Student: What is the target, and where does the binder sit?

Tutor: It is an ester cyclase from Pseudonocardiaceae. The site spans helices, loops and a little strand, and includes the C-terminal stretch. Every complex we discuss is a model, and every binding outcome is predicted from those models rather than measured.

Student: The target sequence is: MTGTAHYKRLVLELCRAFNDGKISRIDDYLTPDFADLGVSAGPDWFKSSIQALRRSFKDARWDVLGLVAEGTTIVVRLRFSGVHVGDHLGVAPTRCSVSVEQVHIYEGRDGRLATHYCVRDDLELLDQLGVRPDTTMVGETKPMRKKKVAAAAL

The starting design, a helical minibinder of 94 residues, is: MTPELKKIKKAIEEMKAAVATGNAKELIELAEEYKELAKILEPALRKNMASKNQKTSDDGLDLHKAFRGVYLLLYSRLKSKGLLTEDFAAMIDQ

This is the structural model for those sequences.
């Protein structure tokens, strides 16, 4: 019988894979229909998102701060850290070091992890990158927009 | 990139530019525009993120992150000017 201890071990191995860059091994831990943030796009999408973070943040690390488990639910508190060397959230590389907490929630099913949800402190991350409300576009002056963007999009 | 995602990318880039240079009145209008655009873009982005085509799924993820970046910039600029409303601030959970 696959119990709580098994799913705890899978989550810890998943975090180890993130840190080691052994992203191909993630398939062993995830269901084929793995859903992230309510989107059932399978393991490949999840792997791509981790690789994107590793590209944007040099020396990226996800350090386990704590873990709570009950039944098939695993909640892990992580510290994400790295040096900002690629585009992230629309921000060009700053070379700033970052260190922020994240909370990740996994649900287990059939001996694998089936869903993932997380809370990230994106405002704190942007603050650490030095993104100030009034420094985005220096010296540019525009007339007031007349056209709504939503109408143009679709 | 698919034609749909190209249109979404253009919309996100246009809003980002407007948010980056907007004055107080424009930022208030952009907050309403963002809310309306999100009703359209979020479902479309989630569909593309779920695509079995890896390129389409990756593009969808990249644009979803870029769209959130626009929200965060708008949030920060509104807050700095004392214009952030409870209604708009509550969207940070998305």
């Amino acid at each position: 019988m696959t119990g709580t201890a098994h799913y705890k071990r899978l989550v810890l191995e998943l975090c180890r894979a993130f840190n080691d860059g052994k992203i191909s091994r993630i398939d062993d831990y995830l269901t084929p229909d793995f859903a992230d943030l309510g989107v059932s796009a399978g393991p490949d999408w999840f792997k791509s998102s981790i690789q994107a973070l590793r590209r944007s943040f040099k020396d990226a690390r996800w350090d386990v701060l704590g873990l709570v488990a009950e039944g098939t639910t695993i909640v892990v508190r992580l510290r994400f850290s790295g040096v900002h060397v690629g585009d992230h959230l629309g921000v060009a590389p700053t070379r700033c070091s970052v260190s922020v907490e994240q909370v990740h929630i996994y649900e287990g099913r059939d001996g694998r992890l089936a869903t993932h949800y997380c809370v990230r402190d994106d405002l704190e991350l942007l603050d650490q990158l030095g993104v100030r409300p009034d420094t985005t576009m220096v010296g540019e002056t525009k007339p007031m927009r007349k056209k709504k963007v939503a109408a143009a999009a679709l | 990139m698919t034609p749909e995602l190209k249109k979404i990318k253009k919309a996100i880039e246009e809003m980002k530019a407007a948010v980056a240079t907007g004055n107080a009145k424009e930022l208030i209008e952009l907050a309403e525009e963002y809310k309306e655009l999100a009703k359209i873009l979020e479902p479309a982005l989630r569909k593309n993120m779920a695509s079995k085509n890896q390129k389409t799924s990756d593009d969808g993820l990249d644009l979803h992150k870029a769209f959130r970046g626009v929200y965060l910039l708008l949030y920060s600029r509104l807050k700095s000017k004392g214009l952030l409303t409870e209604d708009f601030a509550a969207m940070i959970d998305q």

What does the first binder mutation, A18S, do?

Tutor: A18, in helix 1, rests against target R145. The modelled interaction stays about as strong. Serine only grazes R145, apparently at little cost here, and the starting design remains the best design so far.

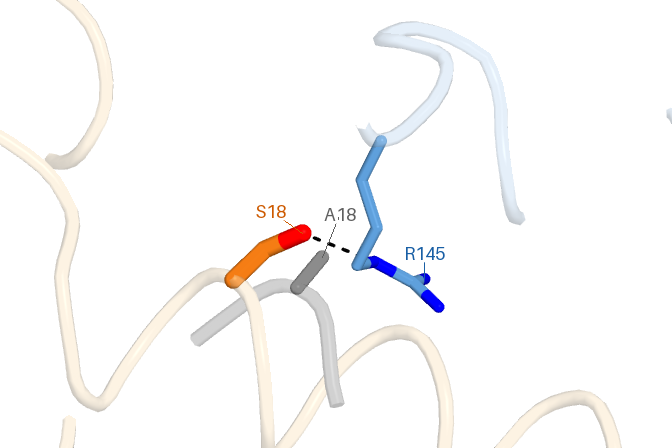
A18S beside target R145, with the old side chain gray, the new one orange and target residues blue. The close-ups each come from a single predicted structure, whose polar contacts are dashed; the text counts only contacts that most of the models share.

Student: What about E29L, in helix 2?

Tutor: E29 just brushes target M144. This mutation is computed to be neutral and is not kept. Leucine finds no lasting partner, so the position probably contributes little.

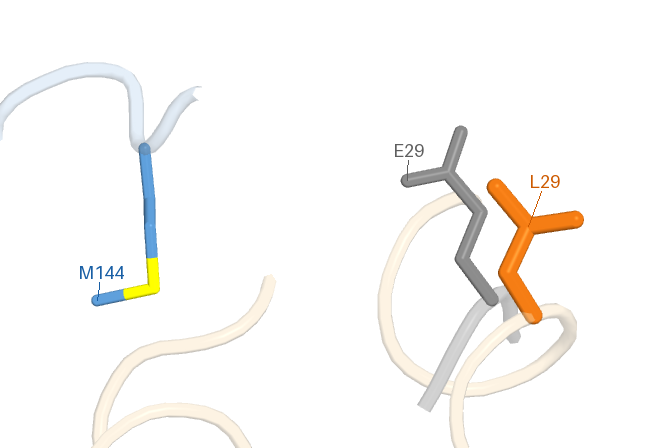
E29L near target M144.

Student: And S57R, in helix 3?

Tutor: S57 scarcely reaches target W45. With arginine, the modelled interaction gets much stronger. R57 lies against target D44 and hydrogen-bonds to target S48. Its length likely bridges a gap that serine cannot, while bringing positive charge to an acidic residue. This becomes the best design so far, and each step builds on whichever design holds that place.

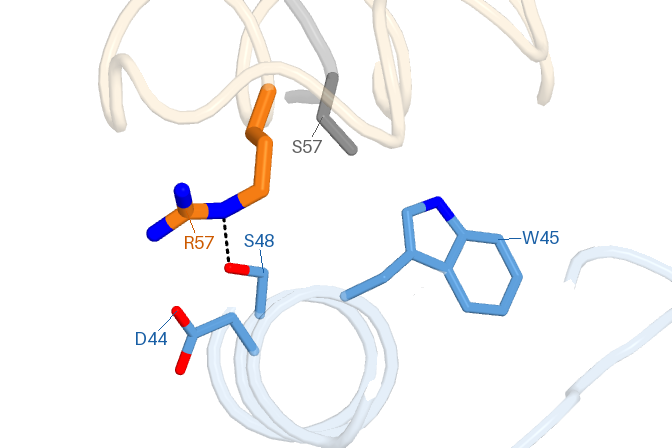
S57R with target D44, W45 and S48.

Student: What happens with R57K?

Tutor: It replaces the arginine that meets target D44 and S48, and is computed to be very unfavorable. No reliable pose emerges, so the lysine's contacts are unknown. Charge alone seems insufficient; arginine's broad, hydrogen-bonding guanidinium group may be what matters. R57 stays.

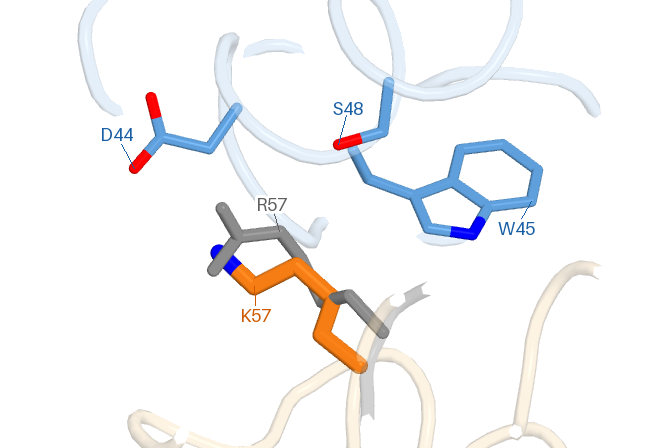
R57K with target D44, W45 and S48.

Student: How does T21E/Y75W fare?

Tutor: The backbone of T21, in helix 1, hydrogen-bonds to target K142, while Y75, in helix 3, sits against target L123. The modelled interaction gets much weaker, and the binder cannot be placed with confidence. Tryptophan might crowd L123, or glutamate might suit its surroundings poorly, but this step cannot separate them. Both are dropped.

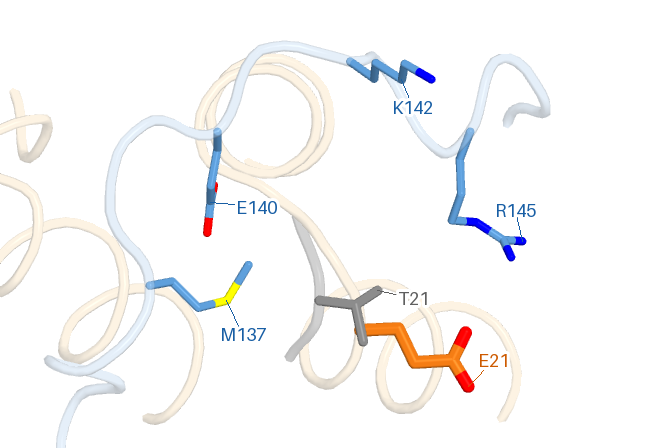
T21E with target M137, E140, K142 and R145.

Student: And M49H?

Tutor: M49, in helix 2, leans on target W45. Histidine is computed to be highly unfavorable, with no trustworthy pose to inspect. Plausibly a flexible, nonpolar chain fits against the tryptophan better than a rigid, polar ring does. Methionine is retained.

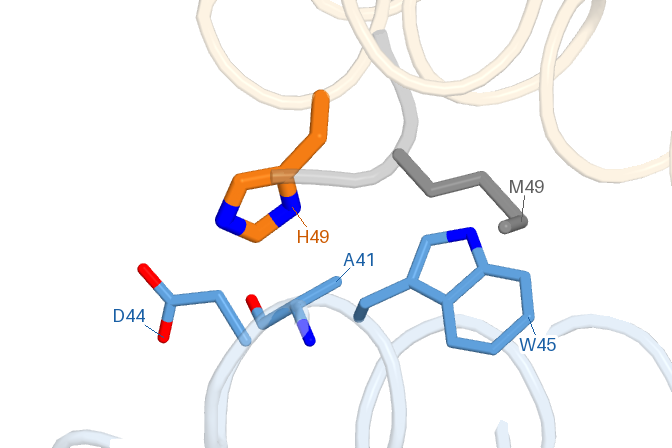
M49H with target A41, D44 and W45.

Student: What does M15V do in helix 1?

Tutor: M15 touches target V149. The modelled interaction hardly changes. The shorter valine has no steady contact, and binder I40 leaves target A151, which suggests these contacts are dispensable. The mutation is not carried forward.

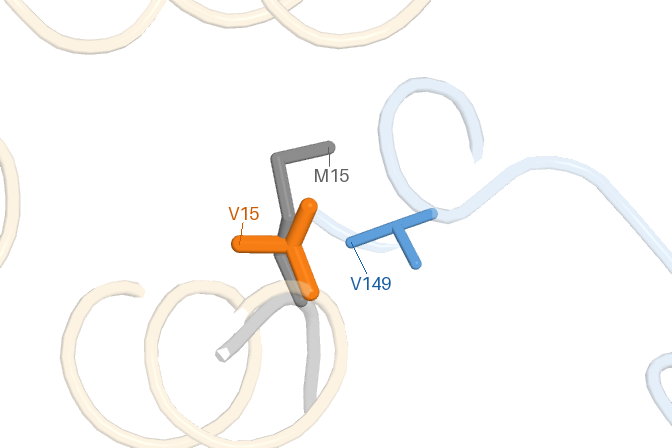
M15V near target V149.

Student: What about A18S again, now with R57 present?

Tutor: A18 still rests on target R145. This time the mutation is computed to be unfavorable. Serine only skims target V149, and binder I40 loses target A151. Binder R77 also trades a hydrogen bond to the backbone of target P133 for a salt bridge with target D134. The contacts don't clearly explain the differing outcomes, but serine helps in neither background, so alanine stays.

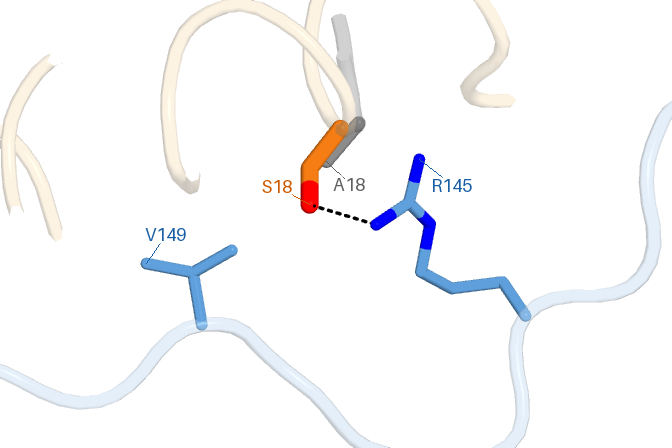
A18S with target R145 and V149.

Student: And A11L, in the same helix?

Tutor: A11 lightly touches target V149 and A153. The modelled interaction gets weaker with leucine. It reaches target A152, but binder R57 loses its hydrogen bond to target S48, and binder K65 stops resting on target H88. The extra bulk may nudge the binder away from contacts elsewhere. It is set aside.

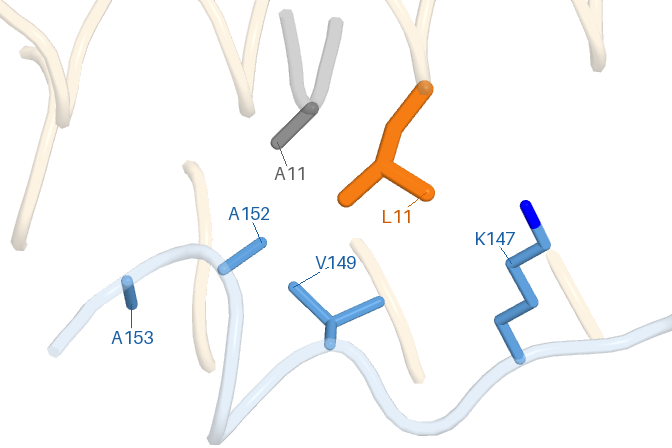
A11L with target K147, V149, A152 and A153.

Student: What comes of E33Q?

Tutor: E33, in helix 2, lies along target K148 and hydrogen-bonds to the backbone of target V149. The computed effect is neutral. Glutamine preserves both contacts, although binder I40 loses target A151, so the negative charge seems unnecessary here. The best design so far keeps E33.

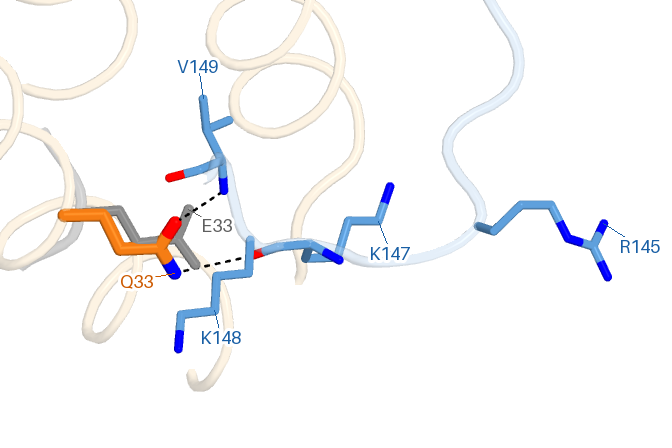
E33Q with target R145, K147, K148 and V149.

Student: Back at position 11, what about A11G?

Tutor: That removes the methyl group brushing target V149 and A153, and is computed to be unfavorable. Glycine just grazes V149; binder L37 gains contact with target A150, while binder K65 no longer rests on target H88. Glycine may loosen the helix, whereas alanine would support it without leucine's bulk. A11 remains.

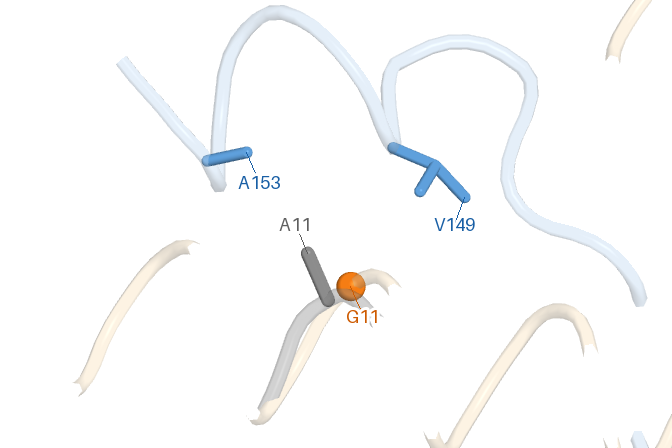
A11G with target V149 and A153.

Student: How about N23S/E33D?

Tutor: N23, in a binder loop, is in faint contact with target K142, and E33 meets target K148 and V149. Here the modelled interaction gets weaker, and neither mutation is kept. Neither new residue holds a steady contact, the pose shifts, and binder I40 and R77 lose their respective links to target A151 and the P133 backbone. Aspartate may lack the reach that glutamate and glutamine share, though N23S could contribute.

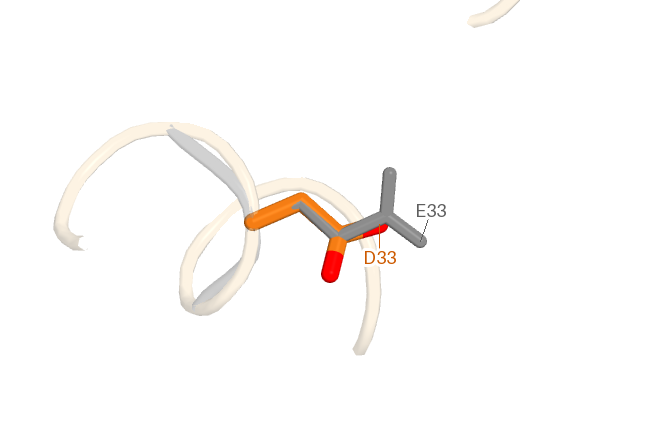
E33D, with the old binder laid onto the new pose and no target residue close enough to draw.

Student: And D93P?

Tutor: D93, in the binder's C-terminal tail, only just reaches target Y117. Proline is computed to be strongly unfavorable and is rejected. There is no dependable pose, and so faint a contact doesn't explain the loss. Proline's constrained backbone might disturb neighboring I92, which sits on target L123.

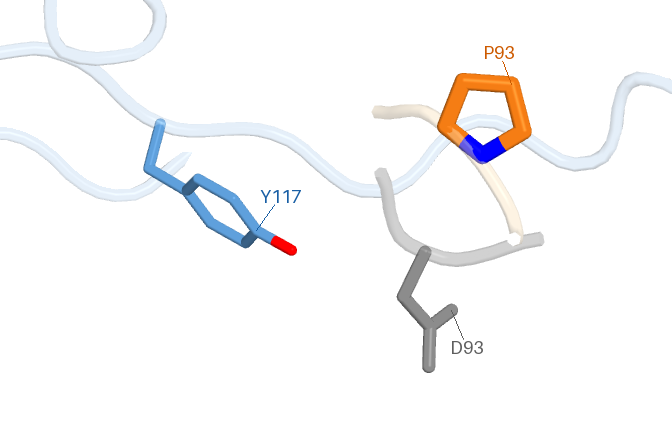
D93P near target Y117, with the variant laid onto the earlier design's pose.

Student: What does A11F/R68K do?

Tutor: A11 skims target V149 and A153. R68, in helix 3, presses on target L89 and forms a salt bridge with target D122. The modelled interaction gets far weaker. Lysine keeps both contacts, and phenylalanine reaches target A152, but binder M15 and I40 lose target V149 and A151. Bulk at position 11 is a plausible cause, given A11L, yet lysine cannot be cleared. The pair is discarded.

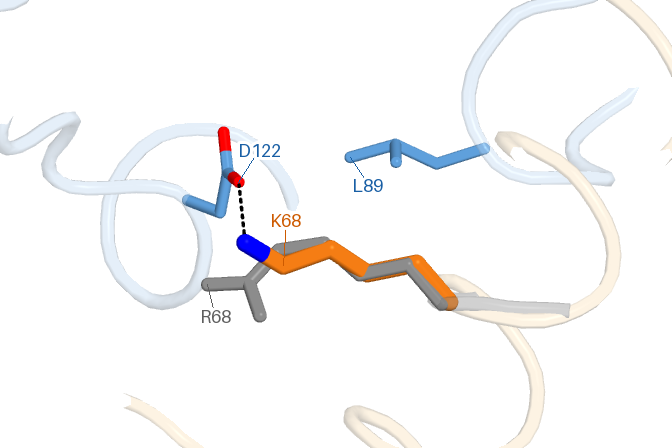
R68K with target L89 and D122.

Student: And L61V/D93N?

Tutor: L61, in helix 3, lies against target S49, and D93 grazes target Y117. Together the mutations are computed to be highly favorable, giving a new best design so far. V61 sits on target S48, while N93 brushes target Y117 and V119. Binder R46 and R57 settle against target W45 and S48 respectively, and binder D62 gains a salt bridge with target R55. The smaller valine may let helix 3 seat closer, but removing the charge at 93 could also help, so the credit belongs to the pair.

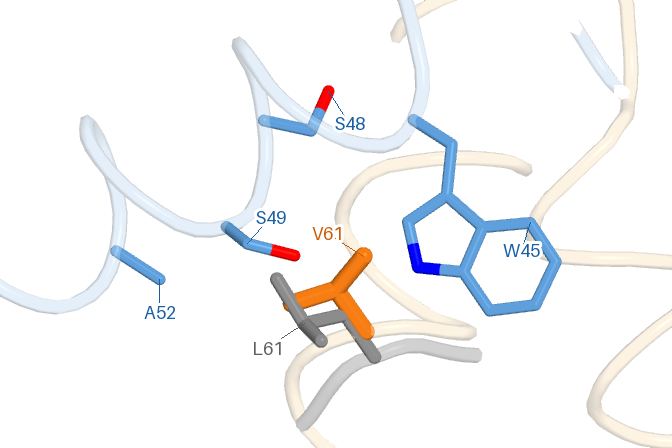
L61V with target W45, S48, S49 and A52.

Student: From there, what about N23K/R46F?

Tutor: N23 now lightly touches target E140. R46, in helix 2, hydrogen-bonds to the backbone of target L37 and lies across target V39 and W45. The modelled interaction is about the same, so the pair is not adopted. K23 has no stable partner, while F46 contacts L37, V39 and W45 without the hydrogen bond. Binder K65 gains a hydrogen bond to target S56, and binder R57 loses its hold on target S48. The gains and losses may simply cancel.

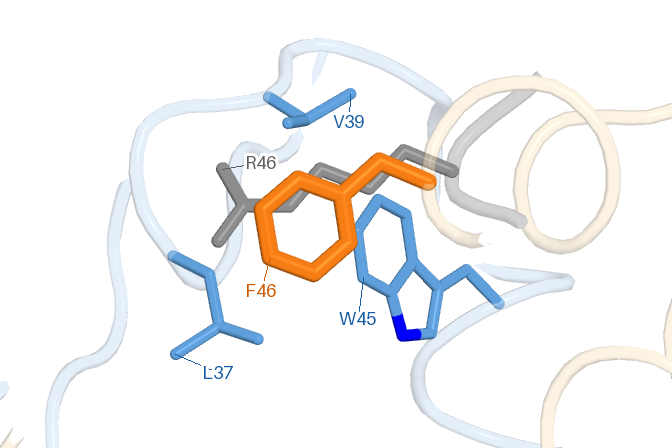
R46F with target L37, V39 and W45.

Student: How does G22K/M49Y turn out?

Tutor: G22, in a binder loop, scarcely meets target E140, and M49 rests on target W45. This step is computed to be very unfavorable and is not kept. K22 grazes target M144, and Y49 contacts target V39 and W45. Contacts appear elsewhere with target Q51, L89 and P133, but binder E33 loses a salt bridge with target R145, and binder R46 and R57 no longer nestle against W45 and S48. As with histidine, a ring at 49 may fit poorly, although losing the loop glycine could matter too.

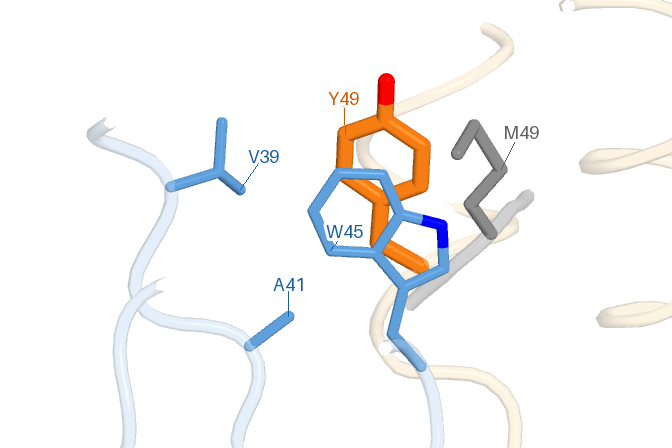
M49Y with target V39, A41 and W45.

Student: And K65I?

Tutor: K65, in helix 3, lies against target H88 and hydrogen-bonds to it. The modelled interaction gets stronger, and the mutation is kept. Isoleucine gives up the hydrogen bond but touches both H88 and neighboring L89, while binder R57 sits less snugly on target S48. A branched, nonpolar side chain probably covers this target loop better, without the cost of partly burying a charge.

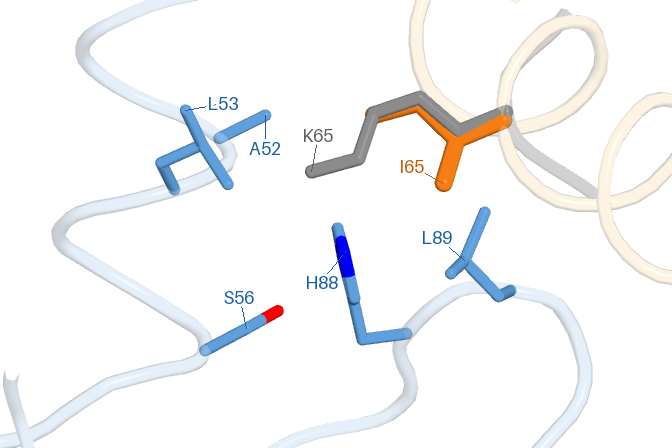
K65I with target A52, L53, S56, H88 and L89.

Student: Which design is best overall?

Tutor: The one carrying S57R/L61V/K65I/D93N. Its modelled interaction is much stronger than the starting design's, and its interface is predicted with confidence. Its sequence is: MTPELKKIKKAIEEMKAAVATGNAKELIELAEEYKELAKILEPALRKNMASKNQKTRDDGVDLHIAFRGVYLLLYSRLKSKGLLTEDFAAMINQ

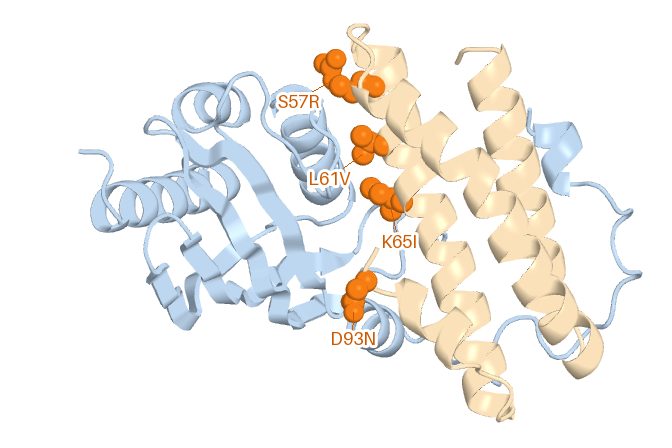
The whole final complex, with the target pale blue, the binder pale orange and side chains that differ from the start as orange spheres.

Student: So what does this target want from a binder?

Tutor: The predictions favor an interface centered on helix 3: arginine at 57 for target D44 and S48, and nonpolar isoleucine at 65 for target H88 and L89. Compact valine at 61 is favored in company with asparagine at 93. Binder D62 and R68 form salt bridges with target R55 and D122, while binder L72, Y75 and I92 cover the hydrophobic patch around target L123, though no step isolates their contributions.

On the other helices, the models favor flexible methionine at 49 against target W45, alanine at 11 and 18, and probably a long polar side chain at 33. They argue against lysine at 57, rings at 49, bulk or glycine at 11, and proline at 93. T21E/Y75W, N23S/E33D and A11F/R68K are disfavored as pairs, with each mutation's share unresolved.